Designing an antibody Fv against a Sphingomonas DUF1963 protein

The target is a DUF1963 domain-containing protein from Sphingomonas.

Target sequence: MTTEKTQGDAAAILKRIGLELPPTAKSEFAEQNSGQDDSARLVAVMPMGDWKALLARLPMPESDQAPFEAEANFHLGADKGQWTPGKAKGLETVQLPWHGGAESLNLGIAPAGQDEVRLFIYWYQL

Starting antibody Fv: VH: QVQLVESGGGVVKPGGSLRVSCVVSGFTFSKAMMHWVRQAPGKGLEWVSSIIPDDDFTNYAESVKGRFTISRDNAKNSLYLQMNSLRAEDTAVYYCARLGAKDLSDNTFIPWGQGTLVTVSS VL: QAVVTQPPSVSGAPGQRVIISCTGSGSNRVFSYSVHWYQQLPGTAPKLLIYGNDDRPSGVPDRFSGSKSGTSASLAITGLQAEDEADYYCQSILAAPILVFGGGTKLTVL

Predicted starting complex, target first:
Amino acid sequence: MTTEKTQGDAAAILKRIGLELPPTAKSEFAEQNSGQDDSARLVAVMPMGDWKALLARLPMPESDQAPFEAEANFHLGADKGQWTPGKAKGLETVQLPWHGGAESLNLGIAPAGQDEVRLFIYWYQL
Amino acid sequence: QVQLVESGGGVVKPGGSLRVSCVVSGFTFSKAMMHWVRQAPGKGLEWVSSIIPDDDFTNYAESVKGRFTISRDNAKNSLYLQMNSLRAEDTAVYYCARLGAKDLSDNTFIPWGQGTLVTVSS
Amino acid sequence: QAVVTQPPSVSGAPGQRVIISCTGSGSNRVFSYSVHWYQQLPGTAPKLLIYGNDDRPSGVPDRFSGSKSGTSASLAITGLQAEDEADYYCQSILAAPILVFGGGTKLTVL
């Protein structure tokens, strides 16, 4: 089933990136590219409370009060196939230097119905 | 064996246009983030533009935004920089580069090309 | 705005140790991404010397070493040789994929 393949692909990506999502997260899209410069994209839906717990564990930039930016397509690139961050209303994004600054981990978060959020992940080697 | 060969440089008048090209071999071009970096005579290195694989997401230095367009043709292993509305300060050697740390197979780190000179003068 | 600064020149005698600095200012997030170093011999394209702050590509002698701490990075060259006379550039990322280069340092071997 497509959902089972998506969950397996997402798990492989998350292990590669070194990021753990809450067990309540449901992956909607997972795609990775291996080659000269590896990259991955993932979309997951999770409860708002679990997102807040995840966010508290992330190495967010210091000092500024609002690390997420409104509608910053710069971080997530253009829409392509099932990857459609440009259609997500209320999208906010942040870029995290990752694994010592050798990689970029780009996150987007948007409302996804009642008390849920949709998380967009775009990761790539530099 | 990895090669990056730039071409298409020359002399143009201010306001003119020119396209420089870079032909790549020895690594998987379609999966590589690529950059244009320039160096004005006697000056340092200056980043110009990048193109990210997979979604053709492009980024530009403020000094060239709206005038320069980076593109690529994966079938021809070629990277391009279309330069419009050229100014005297765009005079430089233009380098094509892959600056990532990951090597392809047994190859060493991918080098810069030799560059192509663009001269903008009256 | 974030600025990456290198001394314009440094010098040393053969056999000595020199250090080339690379300092970020204008933002406390400078060098959140890795720092790389390039050597440029006269009339040639840049050559990667150090990547990922402190790693050497194959073929680069171990007398070249890199380090990074906070908003400062350094390239150290020990056992200085005449052929080391070149320009040296540090490079990092402001926000991926936007690159920034230091202004370059001319190394003179006396």

The site spans an acidic loop (Gly35 to Asp38), strands bearing Arg41, Gln95, Pro97, Tyr124 and the terminal Leu126, and a helix bearing Phe74. Antibody residues are marked heavy or light and numbered sequentially along each chain; unmarked residues are the target's. All structures and outcomes here come from computational prediction, not measurement. Each round alters the parent, the best design so far.

1. Problem: Is the variant with isoleucine in place of heavy Pro53 and methionine in place of heavy Asp55 worse at binding than the parent? Solution: Yes, it is predicted to be far worse. In the parent's CDR-H2, the aspartate forms a salt bridge with Arg41, while the proline has no stable contact. The variant cannot be placed reliably, so the cause stays open.

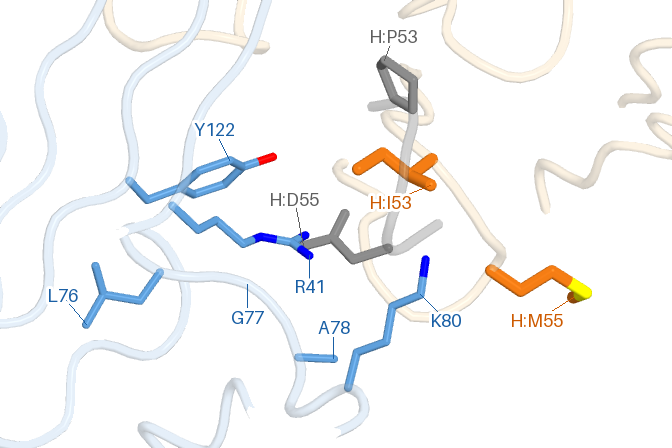
Heavy Ile53 and heavy Met55 overlaid on the parent's pose near Arg41 and Tyr122, with old side chains gray, new ones orange and target residues blue. These views use one predicted model apiece and draw its polar contacts as dashes; the text counts only contacts that most of the models share.

2. Problem: Does tyrosine in place of light Ile98 improve recognition of the target? Solution: No, predicted recognition worsens. The CDR-L3 isoleucine rests against Phe74, whereas tyrosine finds no lasting contact, perhaps because its larger ring fits poorly.

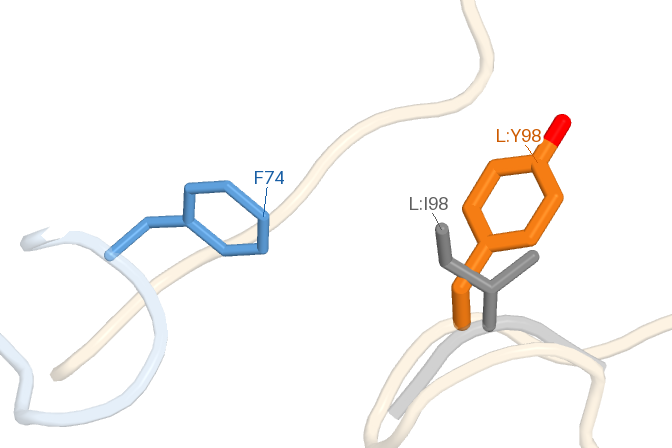
Tyrosine in place of light Ile98, with Phe74.

3. Problem: How is binding affected by lysine in place of heavy Asp55, tyrosine in place of heavy Phe57, arginine in place of light Ser32 and threonine in place of light Ser34? Solution: Negligibly, by prediction. The tyrosine adds a hydrogen bond to the Phe74 backbone and packing against Tyr122, the threonine reaches Ala102, and the arginine stays on Pro97. Losing the Arg41 salt bridge and some packing elsewhere may cancel the gains.

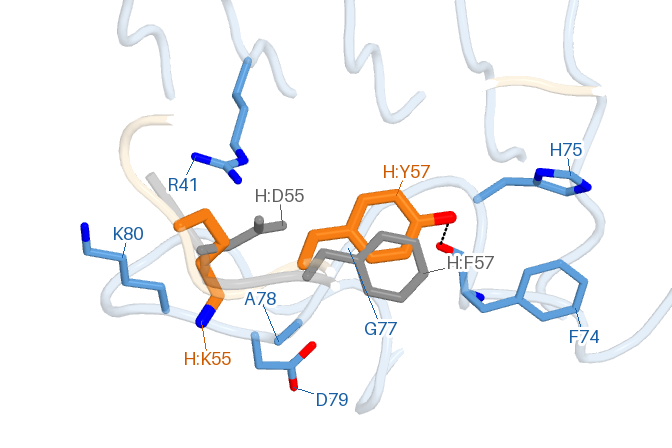
Heavy Tyr57 and heavy Lys55, with Arg41, Phe74, Gly77 and Lys80.

4. Problem: Is binding worse with valine in place of heavy Ala101? Solution: No, the designs are predicted to be comparable. Either side chain at this CDR-H3 position only grazes Leu126.

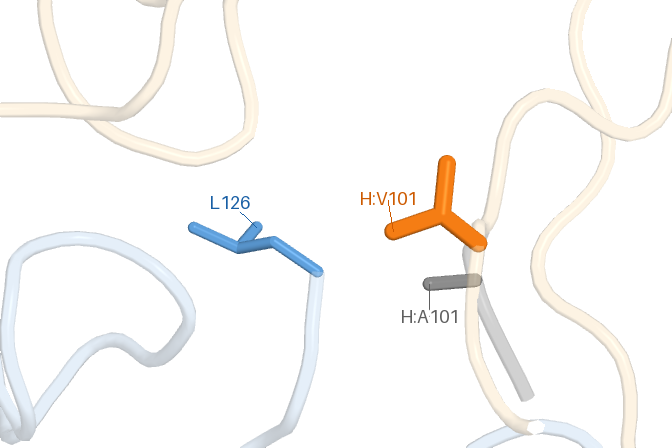
Valine in place of heavy Ala101, with Leu126.

5. Problem: Does recognition improve with asparagine in place of heavy Asp54, serine in place of heavy Arg98, histidine in place of heavy Leu104 and valine in place of light Arg29? Solution: No, modelled recognition worsens greatly. Serine loses the CDR-H3 arginine's salt bridge to Asp37 and hold on Gln36, asparagine drops a hydrogen bond to Ser39, valine leaves Pro61, and the antibody shifts. Removing positive charge beside the acidic loop is a plausible cause, though not isolated.

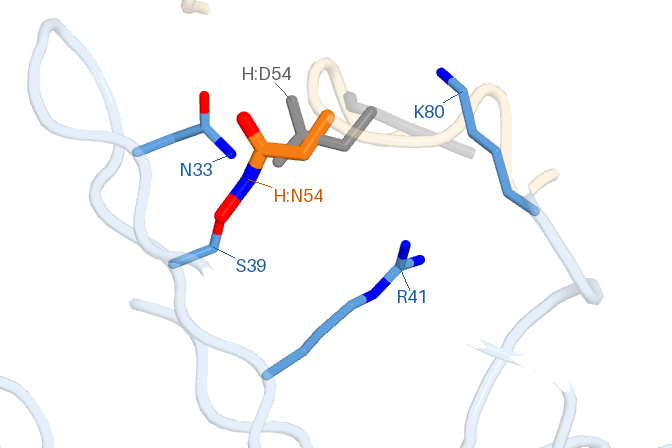
Asparagine in place of heavy Asp54, with Asn33, Ser39, Arg41 and Lys80.

6. Problem: What is the impact of arginine in place of heavy Gly100, glycine in place of light Ser32, leucine in place of light Tyr33 and lysine in place of light Ala95? Solution: Strongly negative, as computed. Leucine keeps much of the CDR-L1 tyrosine's packing but cannot hydrogen-bond to Gln95 and Ser104, and glycine only brushes Pro97. New links from arginine to Leu126 and lysine to Glu69 apparently fail to compensate.

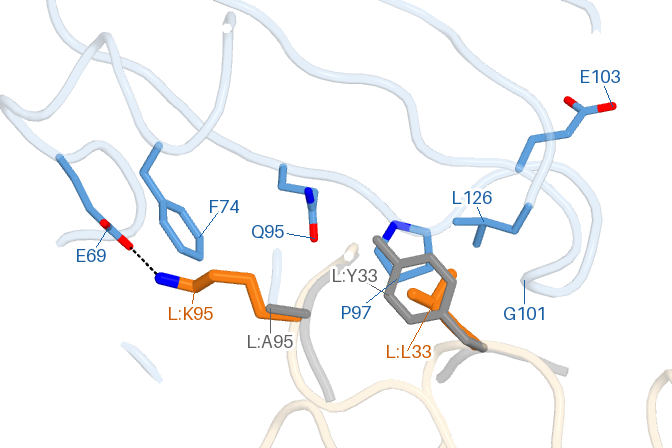
Light Leu33 and light Lys95, with Glu69, Phe74, Gln95 and Pro97.

7. Problem: Is the variant with leucine in place of heavy Asp55 and asparagine in place of light Ser34 a worse binder? Solution: No, it is predicted to be better, and becomes the parent. Leucine trades the salt bridge for packing against Arg41, Gly77, Lys80, Trp83 and Tyr122, whose rings and long carbon stems probably suit a hydrophobic partner. Neighboring heavy Asp54 also engages Tyr122. The asparagine keeps a backbone bond to Gly101; neither substitution is tested alone.

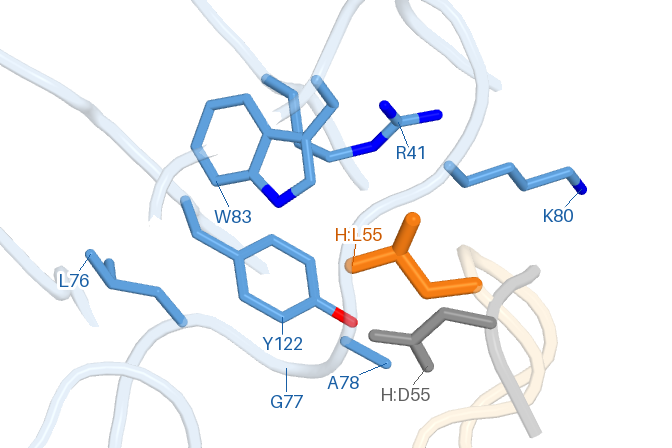
Leucine in place of heavy Asp55, with Arg41, Lys80, Trp83 and Tyr122.

8. Problem: Does leucine in place of light Ala95 confer improved recognition? Solution: No; predicted recognition is essentially unaffected. The longer CDR-L3 side chain settles against Phe74, His75 and Gln95, but packing on Tyr122 and Leu126 lapses elsewhere, possibly offsetting this.

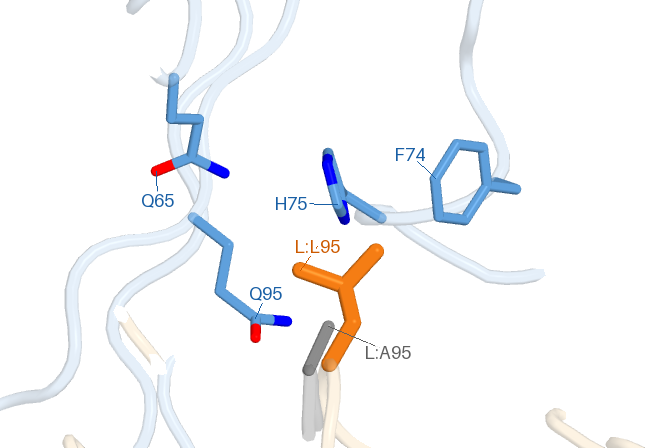
Leucine in place of light Ala95, with Phe74, His75 and Gln95.

9. Problem: How would you describe the impact of valine in place of light Tyr33? Solution: Severely negative, according to the prediction. Tyrosine lies against Pro97, Gly101 and Leu126 while hydrogen-bonding to Gln95 and Ser104. The variant has no dependable pose, but valine presumably lacks both the reach and the polar tip for that job.

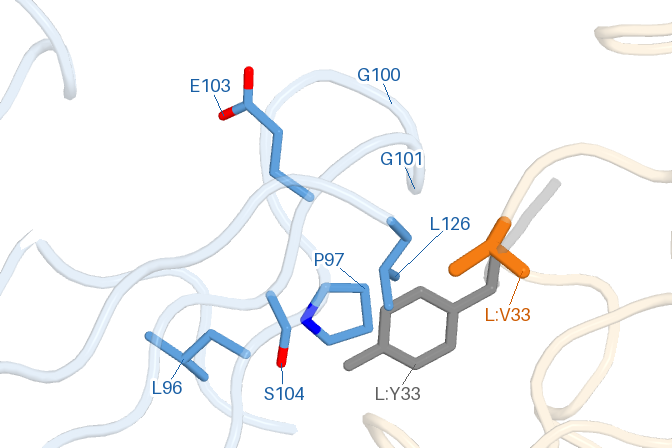
Light Val33 overlaid on the parent's pose, with Pro97, Gly101, Ser104 and Leu126.

10. Problem: Is binding worse with leucine in place of light Ser32? Solution: No, computed binding is comparable. Leucine keeps the Pro97 contact and adds Pro61 without evident benefit, suggesting a tolerant CDR-L1 position.

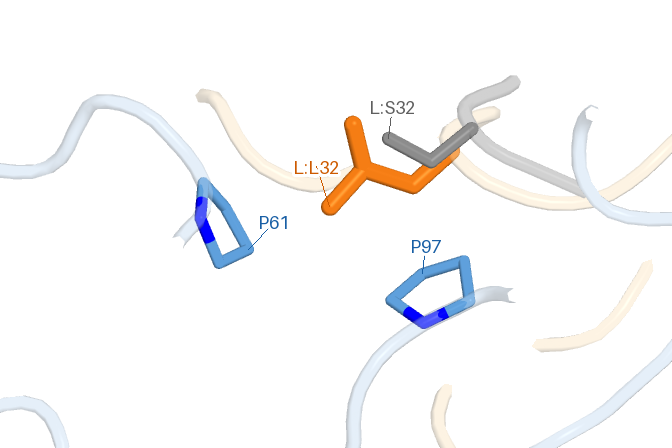
Leucine in place of light Ser32, with Pro61 and Pro97.

11. Problem: Does arginine in place of heavy Asp103 improve recognition? Solution: Yes, predicted recognition improves, and the substitution is kept. The aspartate hardly meets Gln36, whereas the arginine hydrogen-bonds to it through its own backbone. No salt bridge appears, so the charge reversal may help by making CDR-H3 more positive near the acidic loop.

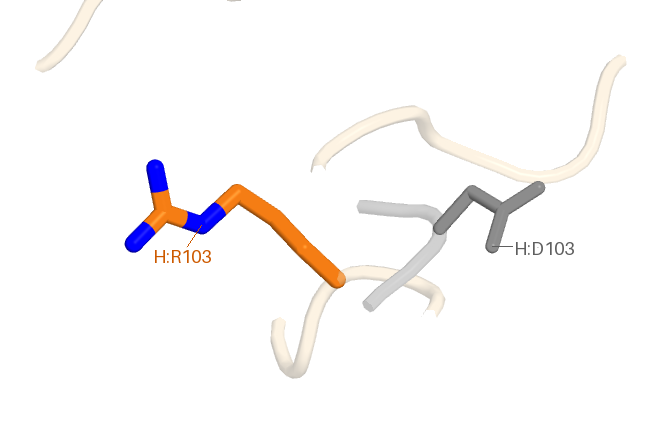
Arginine in place of heavy Asp103, with the earlier binder overlaid on the variant's pose.

12. Problem: What is the effect of glycine in place of heavy Leu55, threonine in place of heavy Phe57, serine in place of heavy Gly100 and serine in place of light Asn34? Solution: Strongly negative, as modelled. Threonine and both serines add hydrogen bonds, but the leucine's packing around Trp83 and the phenylalanine's against Gly77 and Tyr122 vanish. Hydrophobic bulk in CDR-H2 probably matters more than those bonds.

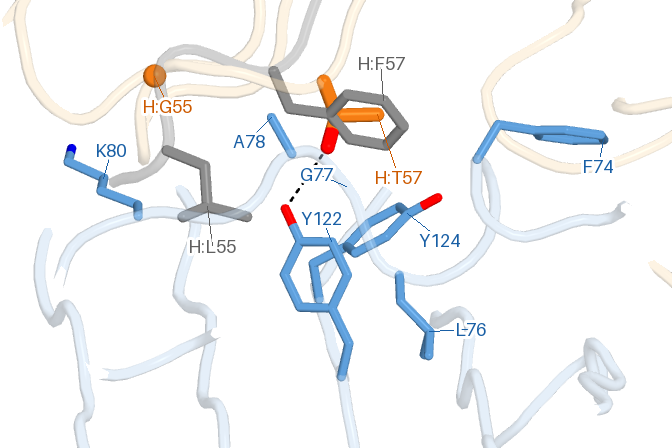
Heavy Gly55 and heavy Thr57, with Gly77, Lys80 and Tyr122.

13. Problem: Is the variant with aspartate in place of light Ala96 and leucine in place of light Pro97 a worse binder? Solution: Yes, much worse in prediction. Alanine nestles against Tyr124 and Leu126; aspartate contacts Phe74 and His75 instead, while leucine only skims the vacated patch. CDR-H3 also loses hydrogen bonds. A charge may be unwelcome on that largely nonpolar patch, or losing proline may loosen CDR-L3.

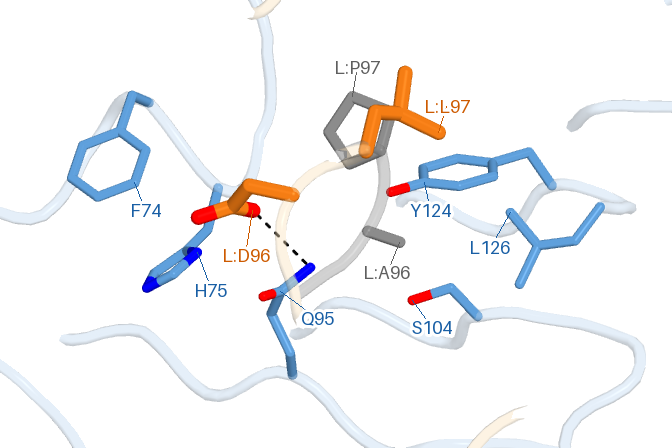
Light Asp96 and light Leu97, with Phe74, His75, Tyr124 and Leu126.

14. Problem: Does recognition improve with asparagine in place of heavy Met33, valine in place of heavy Ala101, asparagine in place of light Asp54 and tyrosine in place of light Ile93? Solution: Yes, computed recognition improves, and all four carry forward. In CDR-H1, heavy Asn33 keeps hold of Asp37 and exchanges Leu126 packing for a hydrogen bond to the Gln125 backbone. Light Tyr93 maintains contact with Leu126, heavy Val101 loses a backbone bond to it, and light Asn54 has no stable partner. The Gln125 bond may help, but credit cannot be assigned.

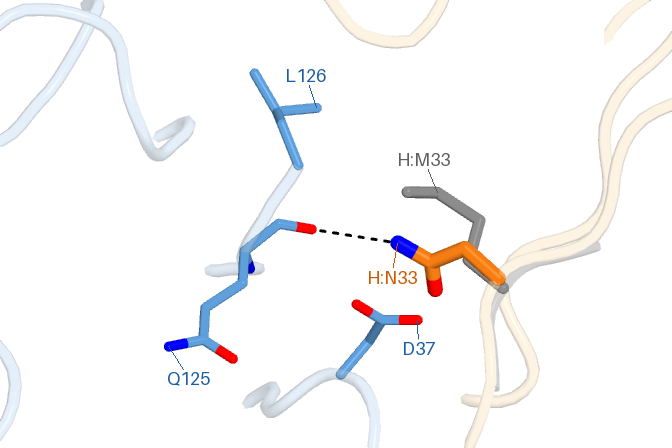
Asparagine in place of heavy Met33, with Asp37, Gln125 and Leu126.

15. Problem: Is binding worse with methionine in place of heavy Ile52 and glycine in place of heavy Lys102? Solution: Yes, it is expected to be far worse. In the parent, isoleucine leans on Tyr124, and lysine pairs with Asp38 while bonding to Gly35 and Gln36. Either could be crucial, and no trustworthy pose emerges to distinguish them.

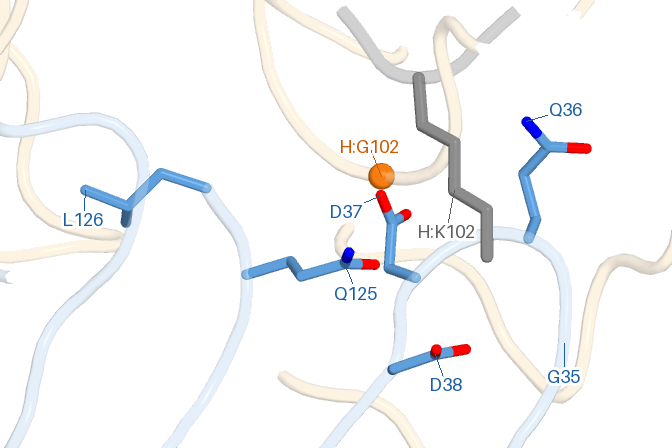
Heavy Gly102 overlaid on the parent's pose, with Gly35 through Asp38.

16. Problem: Does tyrosine in place of heavy Asn33 improve recognition? Solution: No, modelled recognition worsens. Tyrosine gains contacts with Tyr124 and the Asp38 backbone but gives up the Gln125 bond, and heavy Asp54 loses its packing against Tyr122. The compact amide seems the better fit.

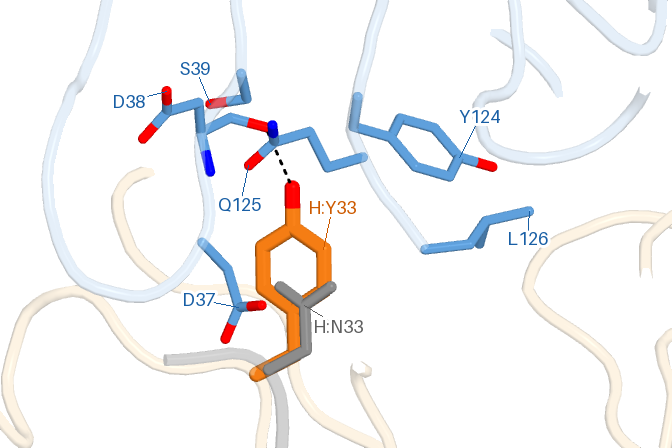
Tyrosine in place of heavy Asn33, with Asp37, Asp38, Tyr124 and Gln125.

17. Problem: What is the impact of tryptophan in place of heavy Leu55, aspartate in place of heavy Arg98, serine in place of heavy Lys102 and threonine in place of light Ser32? Solution: Sharply negative, the prediction says. The salt bridges to the acidic loop disappear, and the new aspartate sits near Asp37, probably repelling it. Tryptophan leaves Lys80 and Trp83 for Glu31, Ser39 and Ala40, while threonine stays on Pro97.

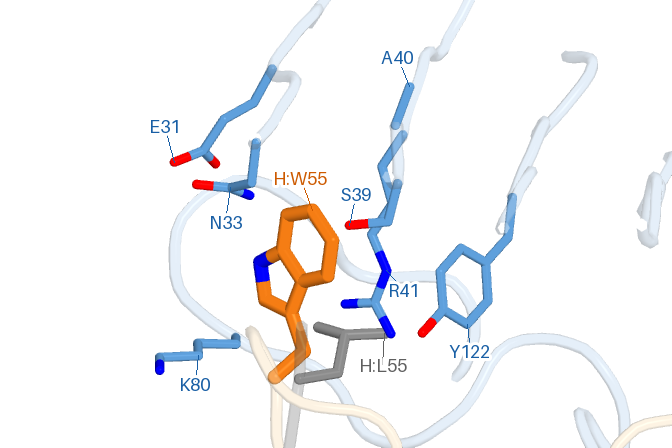
Tryptophan in place of heavy Leu55, with Glu31, Ser39, Arg41 and Tyr122.

The best design comes from round 14 and retains the substitutions of rounds 7 and 11. It is predicted to bind far better than the start, with a confidently modelled interface.

Final sequence: VH: QVQLVESGGGVVKPGGSLRVSCVVSGFTFSKANMHWVRQAPGKGLEWVSSIIPDLDFTNYAESVKGRFTISRDNAKNSLYLQMNSLRAEDTAVYYCARLGVKRLSDNTFIPWGQGTLVTVSS VL: QAVVTQPPSVSGAPGQRVIISCTGSGSNRVFSYNVHWYQQLPGTAPKLLIYGNNDRPSGVPDRFSGSKSGTSASLAITGLQAEDEADYYCQSYLAAPILVFGGGTKLTVL

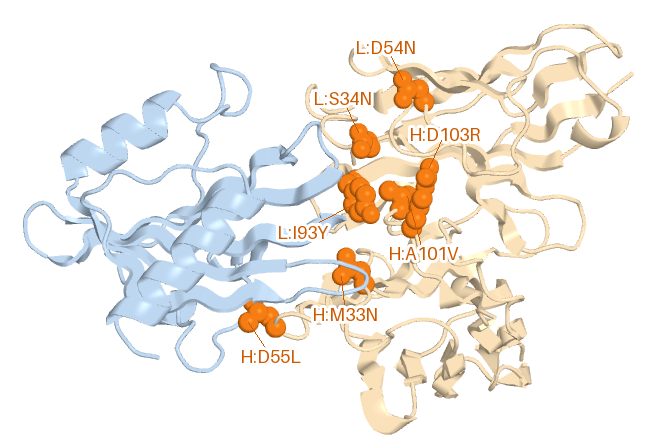
The final complex, with the target pale blue, the binder pale orange and substituted side chains as orange spheres.

Against this target, the predictions favor positive charge toward the acidic loop: heavy Arg98 and heavy Lys102 pairing with Asp37 and Asp38, supported by heavy Arg103. They favor hydrophobic CDR-H2 side chains, with heavy Leu55 by Trp83, heavy Phe57 on Tyr122 and heavy Ile52 on Tyr124, and a small light Ala96 beside Leu126, though most of this evidence comes from grouped substitutions.

Single substitutions support a hydrogen-bonding aromatic at light 33, a compact amide at heavy 33 and isoleucine over tyrosine at light 98. Light 32, light 95 and heavy 101 appear more forgiving. The predictions argue against acids facing the acidic loop, shrinking light Tyr33, and giving up established packing for extra hydrogen bonds.